# Nanobody design against CutA

The target is the periplasmic divalent cation tolerance protein CutA: MSFIAVYVTHPSNEEAKKICDILLNKKLIACYNLFPVENAYWWNGNIENSSETVSILKTAKWNWGKLKNEIKVIHSYKIPCIMKIEVEANEEYESWINETII

The starting nanobody, numbered sequentially along its chain, is: QVQLQESGGGLVQAGGSLRLSCAASGTGFRIHSMGWYRQAPGKEREFVATIEDDGETYYADSVKGRFTISRDNAKNTVYLQMNSLKPEDTAVYYCAVFALRLDESRSYDDYWGQGTQVTVSS

Modelled complex:
């Protein structure tokens, strides 16, 4: 059974780790990866630049709603970026993801 | 606090049907999703089906087309209609609820029933 990767942006590595550890301890995700990013976005008619940390969260398809709602509660942004990406992986890894979570 | 009570399990012959139900009771929570998991002897607990508050449903591949999940929001009750049952469906079936606590914490948690036995004989 395939799984999903969920892309979430955070203001810092430290905050990303706090949030991801909460999700991991609740078994809403099987694992996460963090990486720094440079971003640009439109704000008040101007292009703004900043730095953030991205987390890639791996979980089962049936946890999408749960994960989205939990992140909205614990995330510091009022409107966080939470994106779902459907993935296919090697069968053993898919099995591990689905067996590890709730 | 959420209290869950499963019912509807039992012994049935292969090809038969059963309907499980699970009533959620208690105060101070808002239910997001309700679902069913199962655990066969010597195996890990596995996902069976879930239904969200907006009606979106998910099924394990092993039960698609045979099982149907539904909910009655007025009764806070979830149902699992199990048709075309097979011996490999034999397990303890657990009701699970994902709900927001409406206290100061405002956190989501999973709540679990005690389980109901389903046995499918060949």

All structures and outcomes here are computed rather than measured, with each effect judged by comparing predicted interfaces.

Round 1. H32N/D110Y changes two binder loops. His32 in CDR1 rests on target Gly65 and hydrogen-bonds to Asn69, while Asp110 in CDR3 pairs with target Lys66 and touches Ile102. The variant is expected to be a stronger binder and becomes the running best. Asn32 keeps the hydrogen bond, and Tyr110 lies against target Leu28, Lys66 and Ile102 and bonds to Asn63. Binder Glu52 takes over the Lys66 salt bridge, and binder Asp61 meets target Met1. Broader nonpolar contact may help, but neither edit can be credited alone.

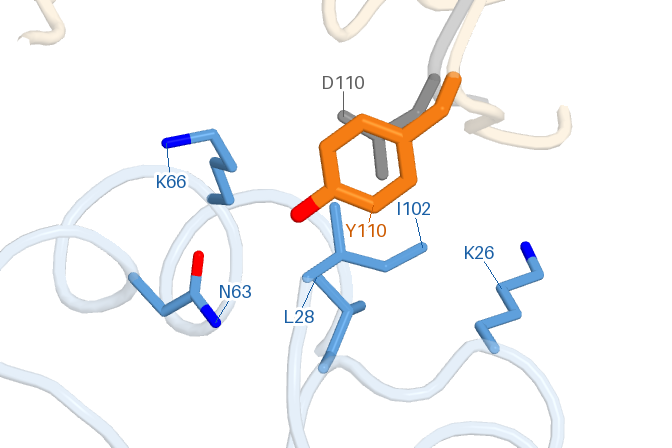
D110Y beside target Leu28, Asn63, Lys66 and Ile102, with the old side chain gray, the new one orange and target residues blue. Throughout, dashed lines are the polar contacts of just the one model drawn; the text follows the consensus of the predictions, so the two can differ.

Round 2. S33L enlarges a CDR1 serine that only grazes target Lys66. A weaker binder is expected, so the edit is dropped. Leu33 presses against Lys66, which gains a hydrogen bond from binder Tyr37 but loses its salt bridge with Glu52. Leucine may be too bulky for this polar spot.

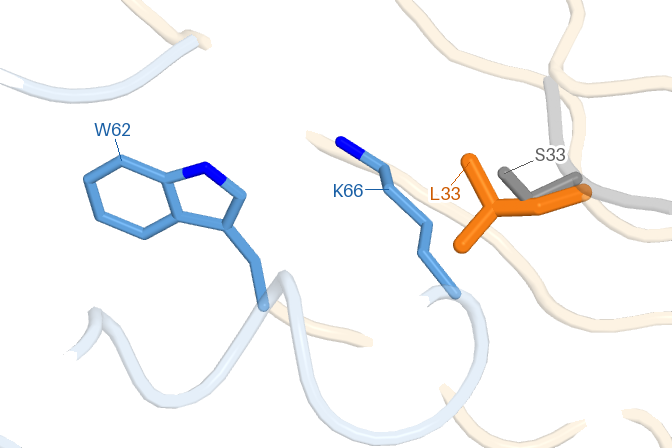
S33L near target Trp62 and Lys66.

Round 3. Y108R replaces a CDR3 tyrosine that lies across target Asn69, Glu70 and Val73 and bonds to Lys26 through its backbone. This variant is expected to bind more weakly and is set aside. Arg108 keeps the backbone bond and forms a salt bridge with Glu70, but the packing disappears, as does binder Asn32's bond to Asn69. An exposed charge pair seems a poor substitute for a ring covering the helix.

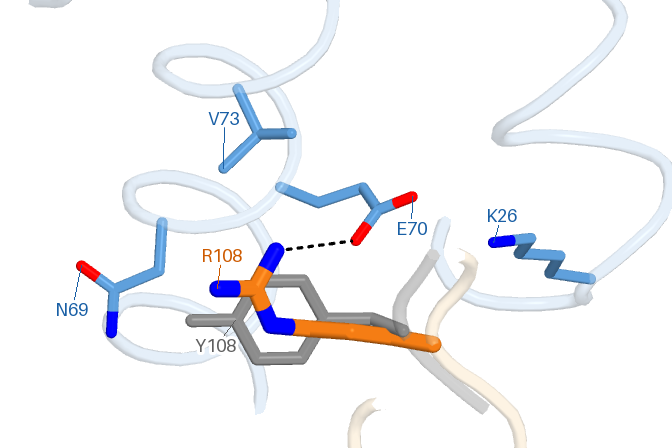
Y108R with target Lys26, Asn69, Glu70 and Val73.

Round 4. Y110V removes the ring that contacts target Leu28, Asn63, Lys66 and Ile102. Expected binding is about the same, and the running best stands. Val110 only brushes Ile102, and binder Trp112 loses its contact with that residue. These losses do not explain the even result, which suggests the ring is dispensable here.

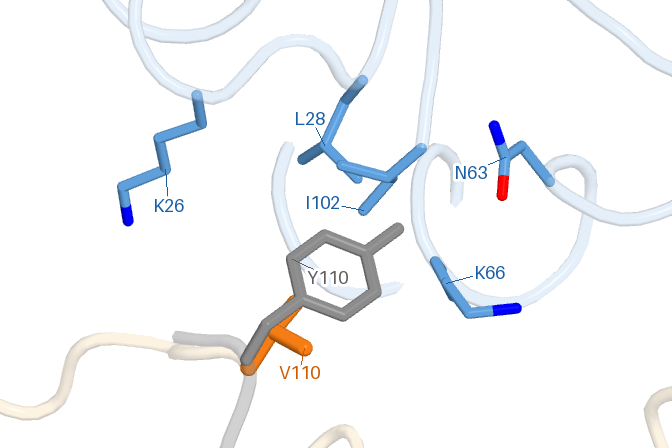
Y110V among target Leu28, Asn63, Lys66 and Ile102.

Round 5. Y58R/R106Y/Y108V alters CDR2 Tyr58, which rests on target Lys61 and Trp62, CDR3 Arg106, which skims Val73, and Tyr108 on the Asn69 to Val73 stretch. The result is expected to be a far weaker binder and is discarded. It has no reliable modelled placement, so new contacts are unknown. Removing aromatic packing at two separate sites is a plausible cause.

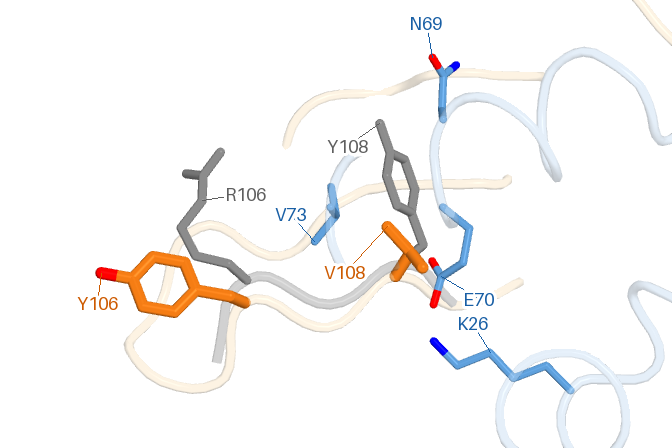
Y108V and R106Y laid onto the earlier design's pose, near target Asn69, Glu70 and Val73.

Round 6. T50R/Y108T/Y110K replaces CDR2 Thr50, in light contact with target Trp62 and Lys66, along with both interface tyrosines of CDR3. Far weaker binding is expected, leaving the running best in place. How this variant would sit is uncertain. Two new positive charges near target Lys66 could be repelled, and the loss of the rings may add to the cost.

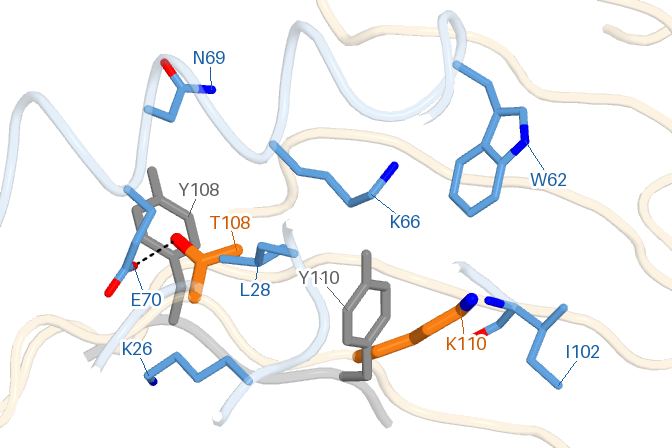
Y110K and Y108T with target Lys26, Leu28, Lys66, Glu70 and Ile102.

Round 7. R106Q neutralizes the CDR3 arginine at the fringe of target Val73. The variant is expected to be neither stronger nor weaker as a binder and is not kept. Gln106 makes the same glancing contact, so the charge probably contributes little.

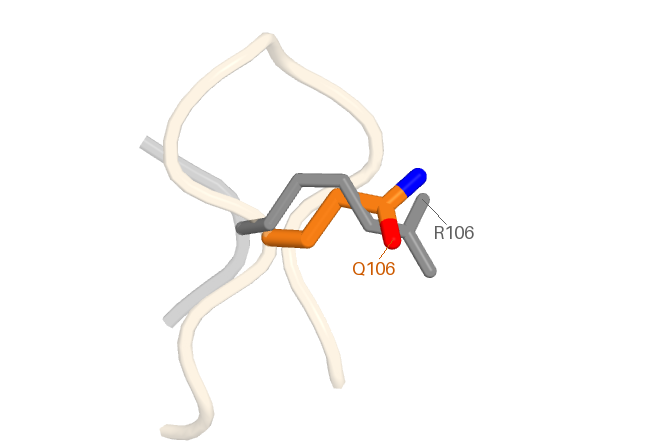
R106Q, with no target residue close enough to be drawn.

Round 8. F98Y/S107G/Y108Q falls entirely in CDR3. Phe98 sits against target Leu28 and Lys66, Ser107 grazes Lys26, and Tyr108 covers Asn69, Glu70 and Val73. The prediction is a weaker binder, and the running best is unchanged. Tyr98 keeps its packing and bonds to target Glu70, Gly107 makes no lasting contact, and Gln108 bonds to Glu70 and the Asn69 backbone but leaves Val73. Binder Ser33 gains a bond to Lys66, while Asn32 loses its bond to Asn69. The added polar contacts may not repay the lost ring, though glycine could also loosen the loop.

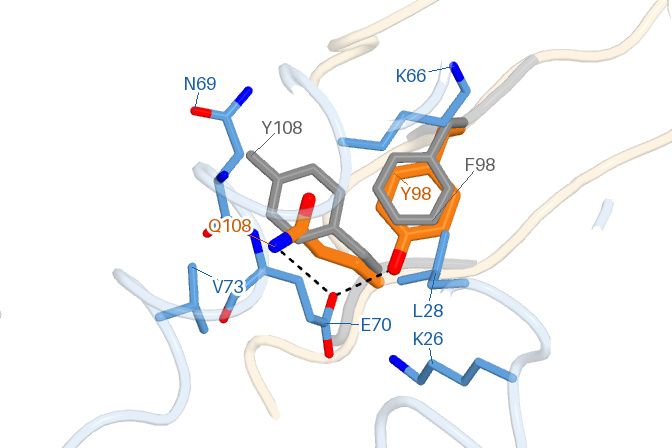
Y108Q and F98Y near target Leu28, Lys66, Asn69, Glu70 and Val73.

Round 9. F98L/Y110H changes the two binder rings that share target Leu28 and Lys66. A far weaker binder is expected, and both edits are abandoned. No dependable binding geometry emerges. Since position 110 tolerates valine, suspicion falls on losing Phe98, but a poorly suited histidine or the combination could equally be responsible.

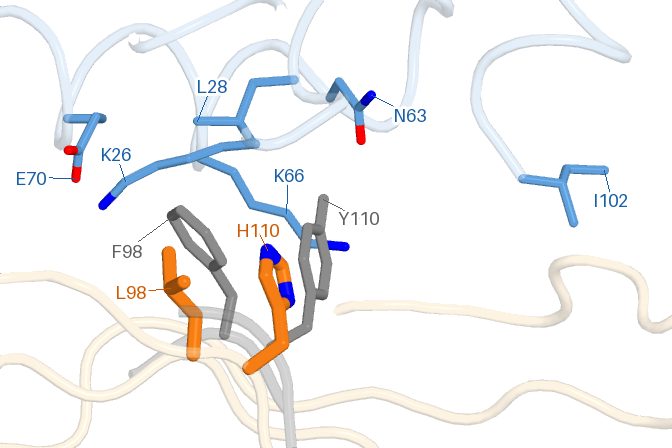
Y110H and F98L around target Leu28, Asn63, Lys66 and Ile102.

Round 10. E52K/Y108R/Y110A reverses the charge of CDR2 Glu52, the partner of target Lys66, and replaces the tyrosines over target Val73 and Ile102. This combination is expected to bind far more weakly and goes no further. Its position on the target cannot be modelled with confidence. Y108R is unfavorable by itself, and Lys52 may add repulsion from Lys66.

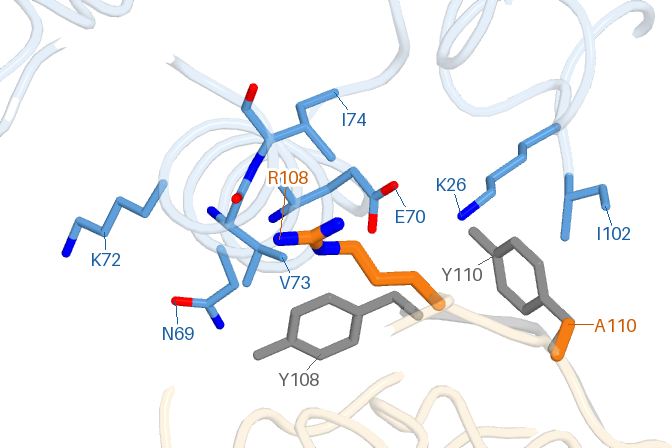
Y108R and Y110A laid onto the earlier design's pose, near target Asn69, Glu70, Val73 and Ile102.

Round 11. Y58F/Y110N takes the hydroxyl from the ring on target Lys61 and Trp62 and puts a small amide in place of the ring on Leu28, Lys66 and Ile102. The pair is expected to give a weaker binder and is not carried forward. Phe58 keeps both contacts, but Asn110 scarcely reaches its three neighbors, and binder Glu52 loses its salt bridge. A polar group probably suits this greasy patch poorly, although a cost from Y58F cannot be excluded.

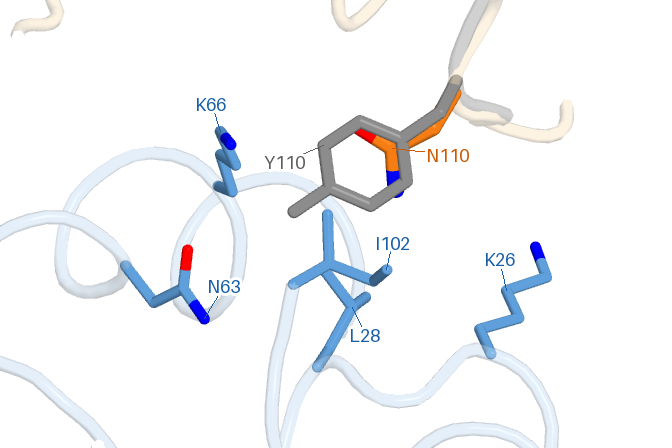
Y110N with target Leu28, Asn63, Lys66 and Ile102.

Round 12. T50D/E52N/Y110V puts an acid at Thr50, on the edge of target Trp62 and Lys66, removes the one at Glu52 that pairs with Lys66, and shrinks Tyr110 over Leu28 and Ile102. Little change in binding is expected, so the running best holds. Asp50 now pairs with Lys66, Asn52 has no stable contact, and Val110 rests on Ile102, which binder Trp112 leaves. The lysine apparently accepts an acid from either position.

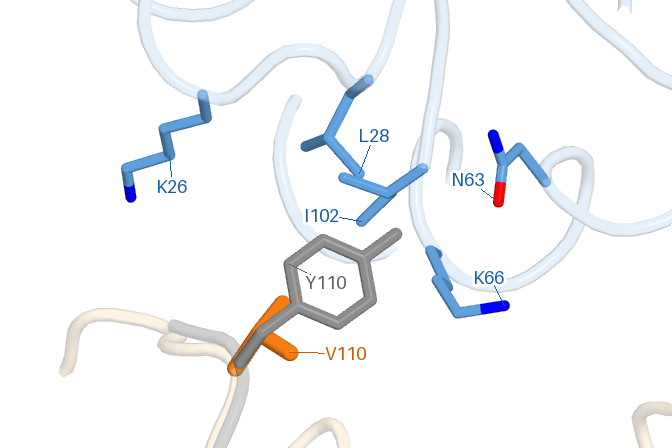
Y110V near target Leu28, Lys66 and Ile102.

Round 13. S107V makes the CDR3 serine beside target Lys26 nonpolar. An equally strong binder is expected, and serine stays. Val107 makes just as slight a contact, probably too peripheral to gain from burial.

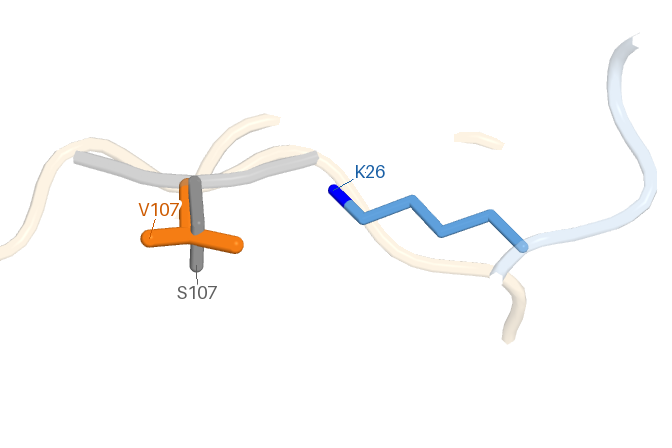
S107V beside target Lys26.

Round 14. E52N, now alone, removes the binder acid paired with target Lys66. Predicted binding is essentially unchanged, and the edit is not adopted. Asn52 merely brushes target Gly65. The salt bridge therefore seems worth little, perhaps because water competes for both charges.

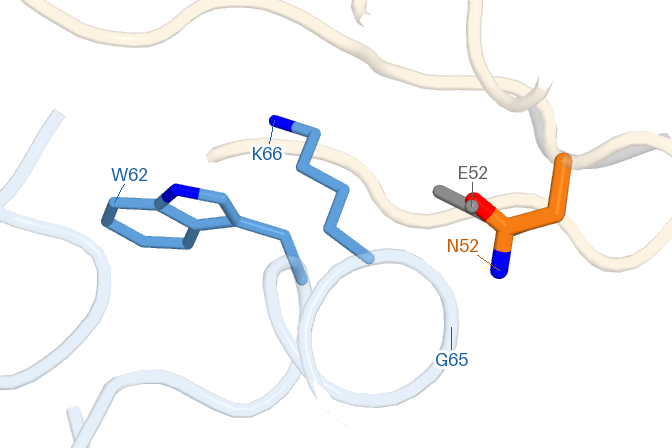
E52N with target Trp62, Gly65 and Lys66.

Round 15. Y110F deletes the hydroxyl from the ring that bonds to target Asn63 and lies on Leu28, Lys66 and Ile102. The variant is expected to be a stronger binder and takes over as the running best. Phe110 retains all three packing contacts without the hydrogen bond. In this setting, the bond may not repay the cost of stripping water from the hydroxyl.

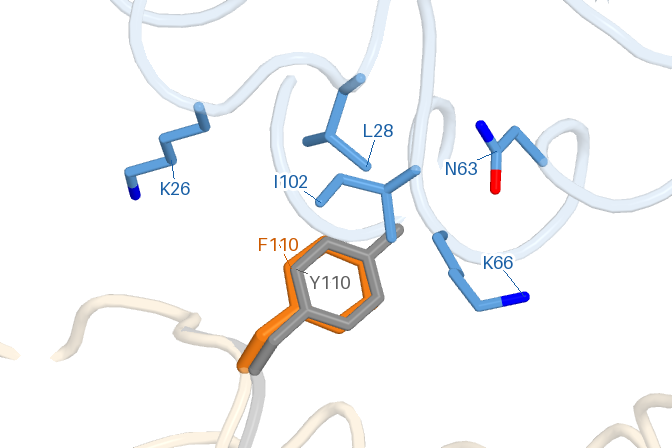
Y110F among target Leu28, Asn63, Lys66 and Ile102.

Round 16. S33T/S107T/F110Y adds a methyl group to Ser33, which grazes target Lys66, and to Ser107, which grazes Lys26 and Val73, and restores the hydroxyl to the ring on Leu28, Lys66 and Ile102. Stronger binding is expected, making this the running best. Thr33 settles against Lys66, Thr107 has no persistent contact, and Tyr110 packs as before without bonding to Asn63. Binder Asn32 now packs against Asn69 and Tyr37 bonds to Lys66, while the Glu52 salt bridge and a Tyr108 backbone bond to Glu70 are lost. Threonine may fit where leucine is too large. However, leucine causes a similar rearrangement around Lys66, so the contacts do not settle the cause, and no edit is isolated.

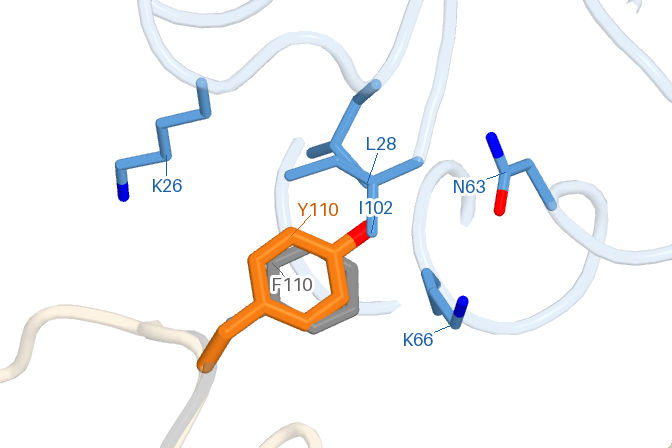
F110Y with target Leu28, Asn63, Lys66 and Ile102.

The best design overall is the round 16 variant, which carries H32N/S33T/S107T/D110Y relative to the start: QVQLQESGGGLVQAGGSLRLSCAASGTGFRINTMGWYRQAPGKEREFVATIEDDGETYYADSVKGRFTISRDNAKNTVYLQMNSLKPEDTAVYYCAVFALRLDESRTYDYYWGQGTQVTVSS

It is expected to be a far stronger binder than the starting nanobody, with moderate confidence in the modelled interface.

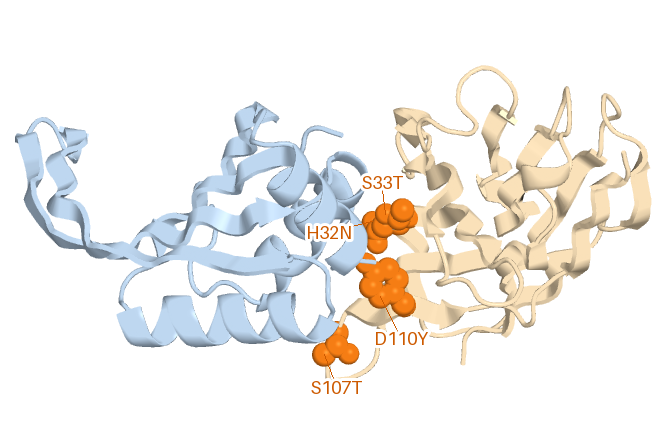
The final complex, with the target pale blue, the binder pale orange and the side chains that differ from the start as orange spheres.

The predictions favor nonpolar and aromatic packing around target Lys66. Binder Tyr108 has the clearest support, covering target Asn69, Glu70 and Val73, and every variant that replaces it fares worse. Phe98 on target Leu28 and Lys66 and Tyr58 on Lys61 and Trp62 are worth retaining, though neither is tested alone. Position 110 does well with phenylalanine or tyrosine against Leu28, Lys66 and Ile102, and it tolerates valine. Small polar residues at 32 and 33 accompany the gains, while unedited Tyr37, Phe47, Leu100 and Trp112 complete the interface. Positions 52, 106 and 107 accept the single edits tried with little effect.

The predictions argue against leucine at 33 and against trading the Tyr108 ring for a salt bridge or hydrogen bonds. Less firmly, because the evidence comes from combined edits, they also disfavor small polar residues at 110 and added positive charge near target Lys66.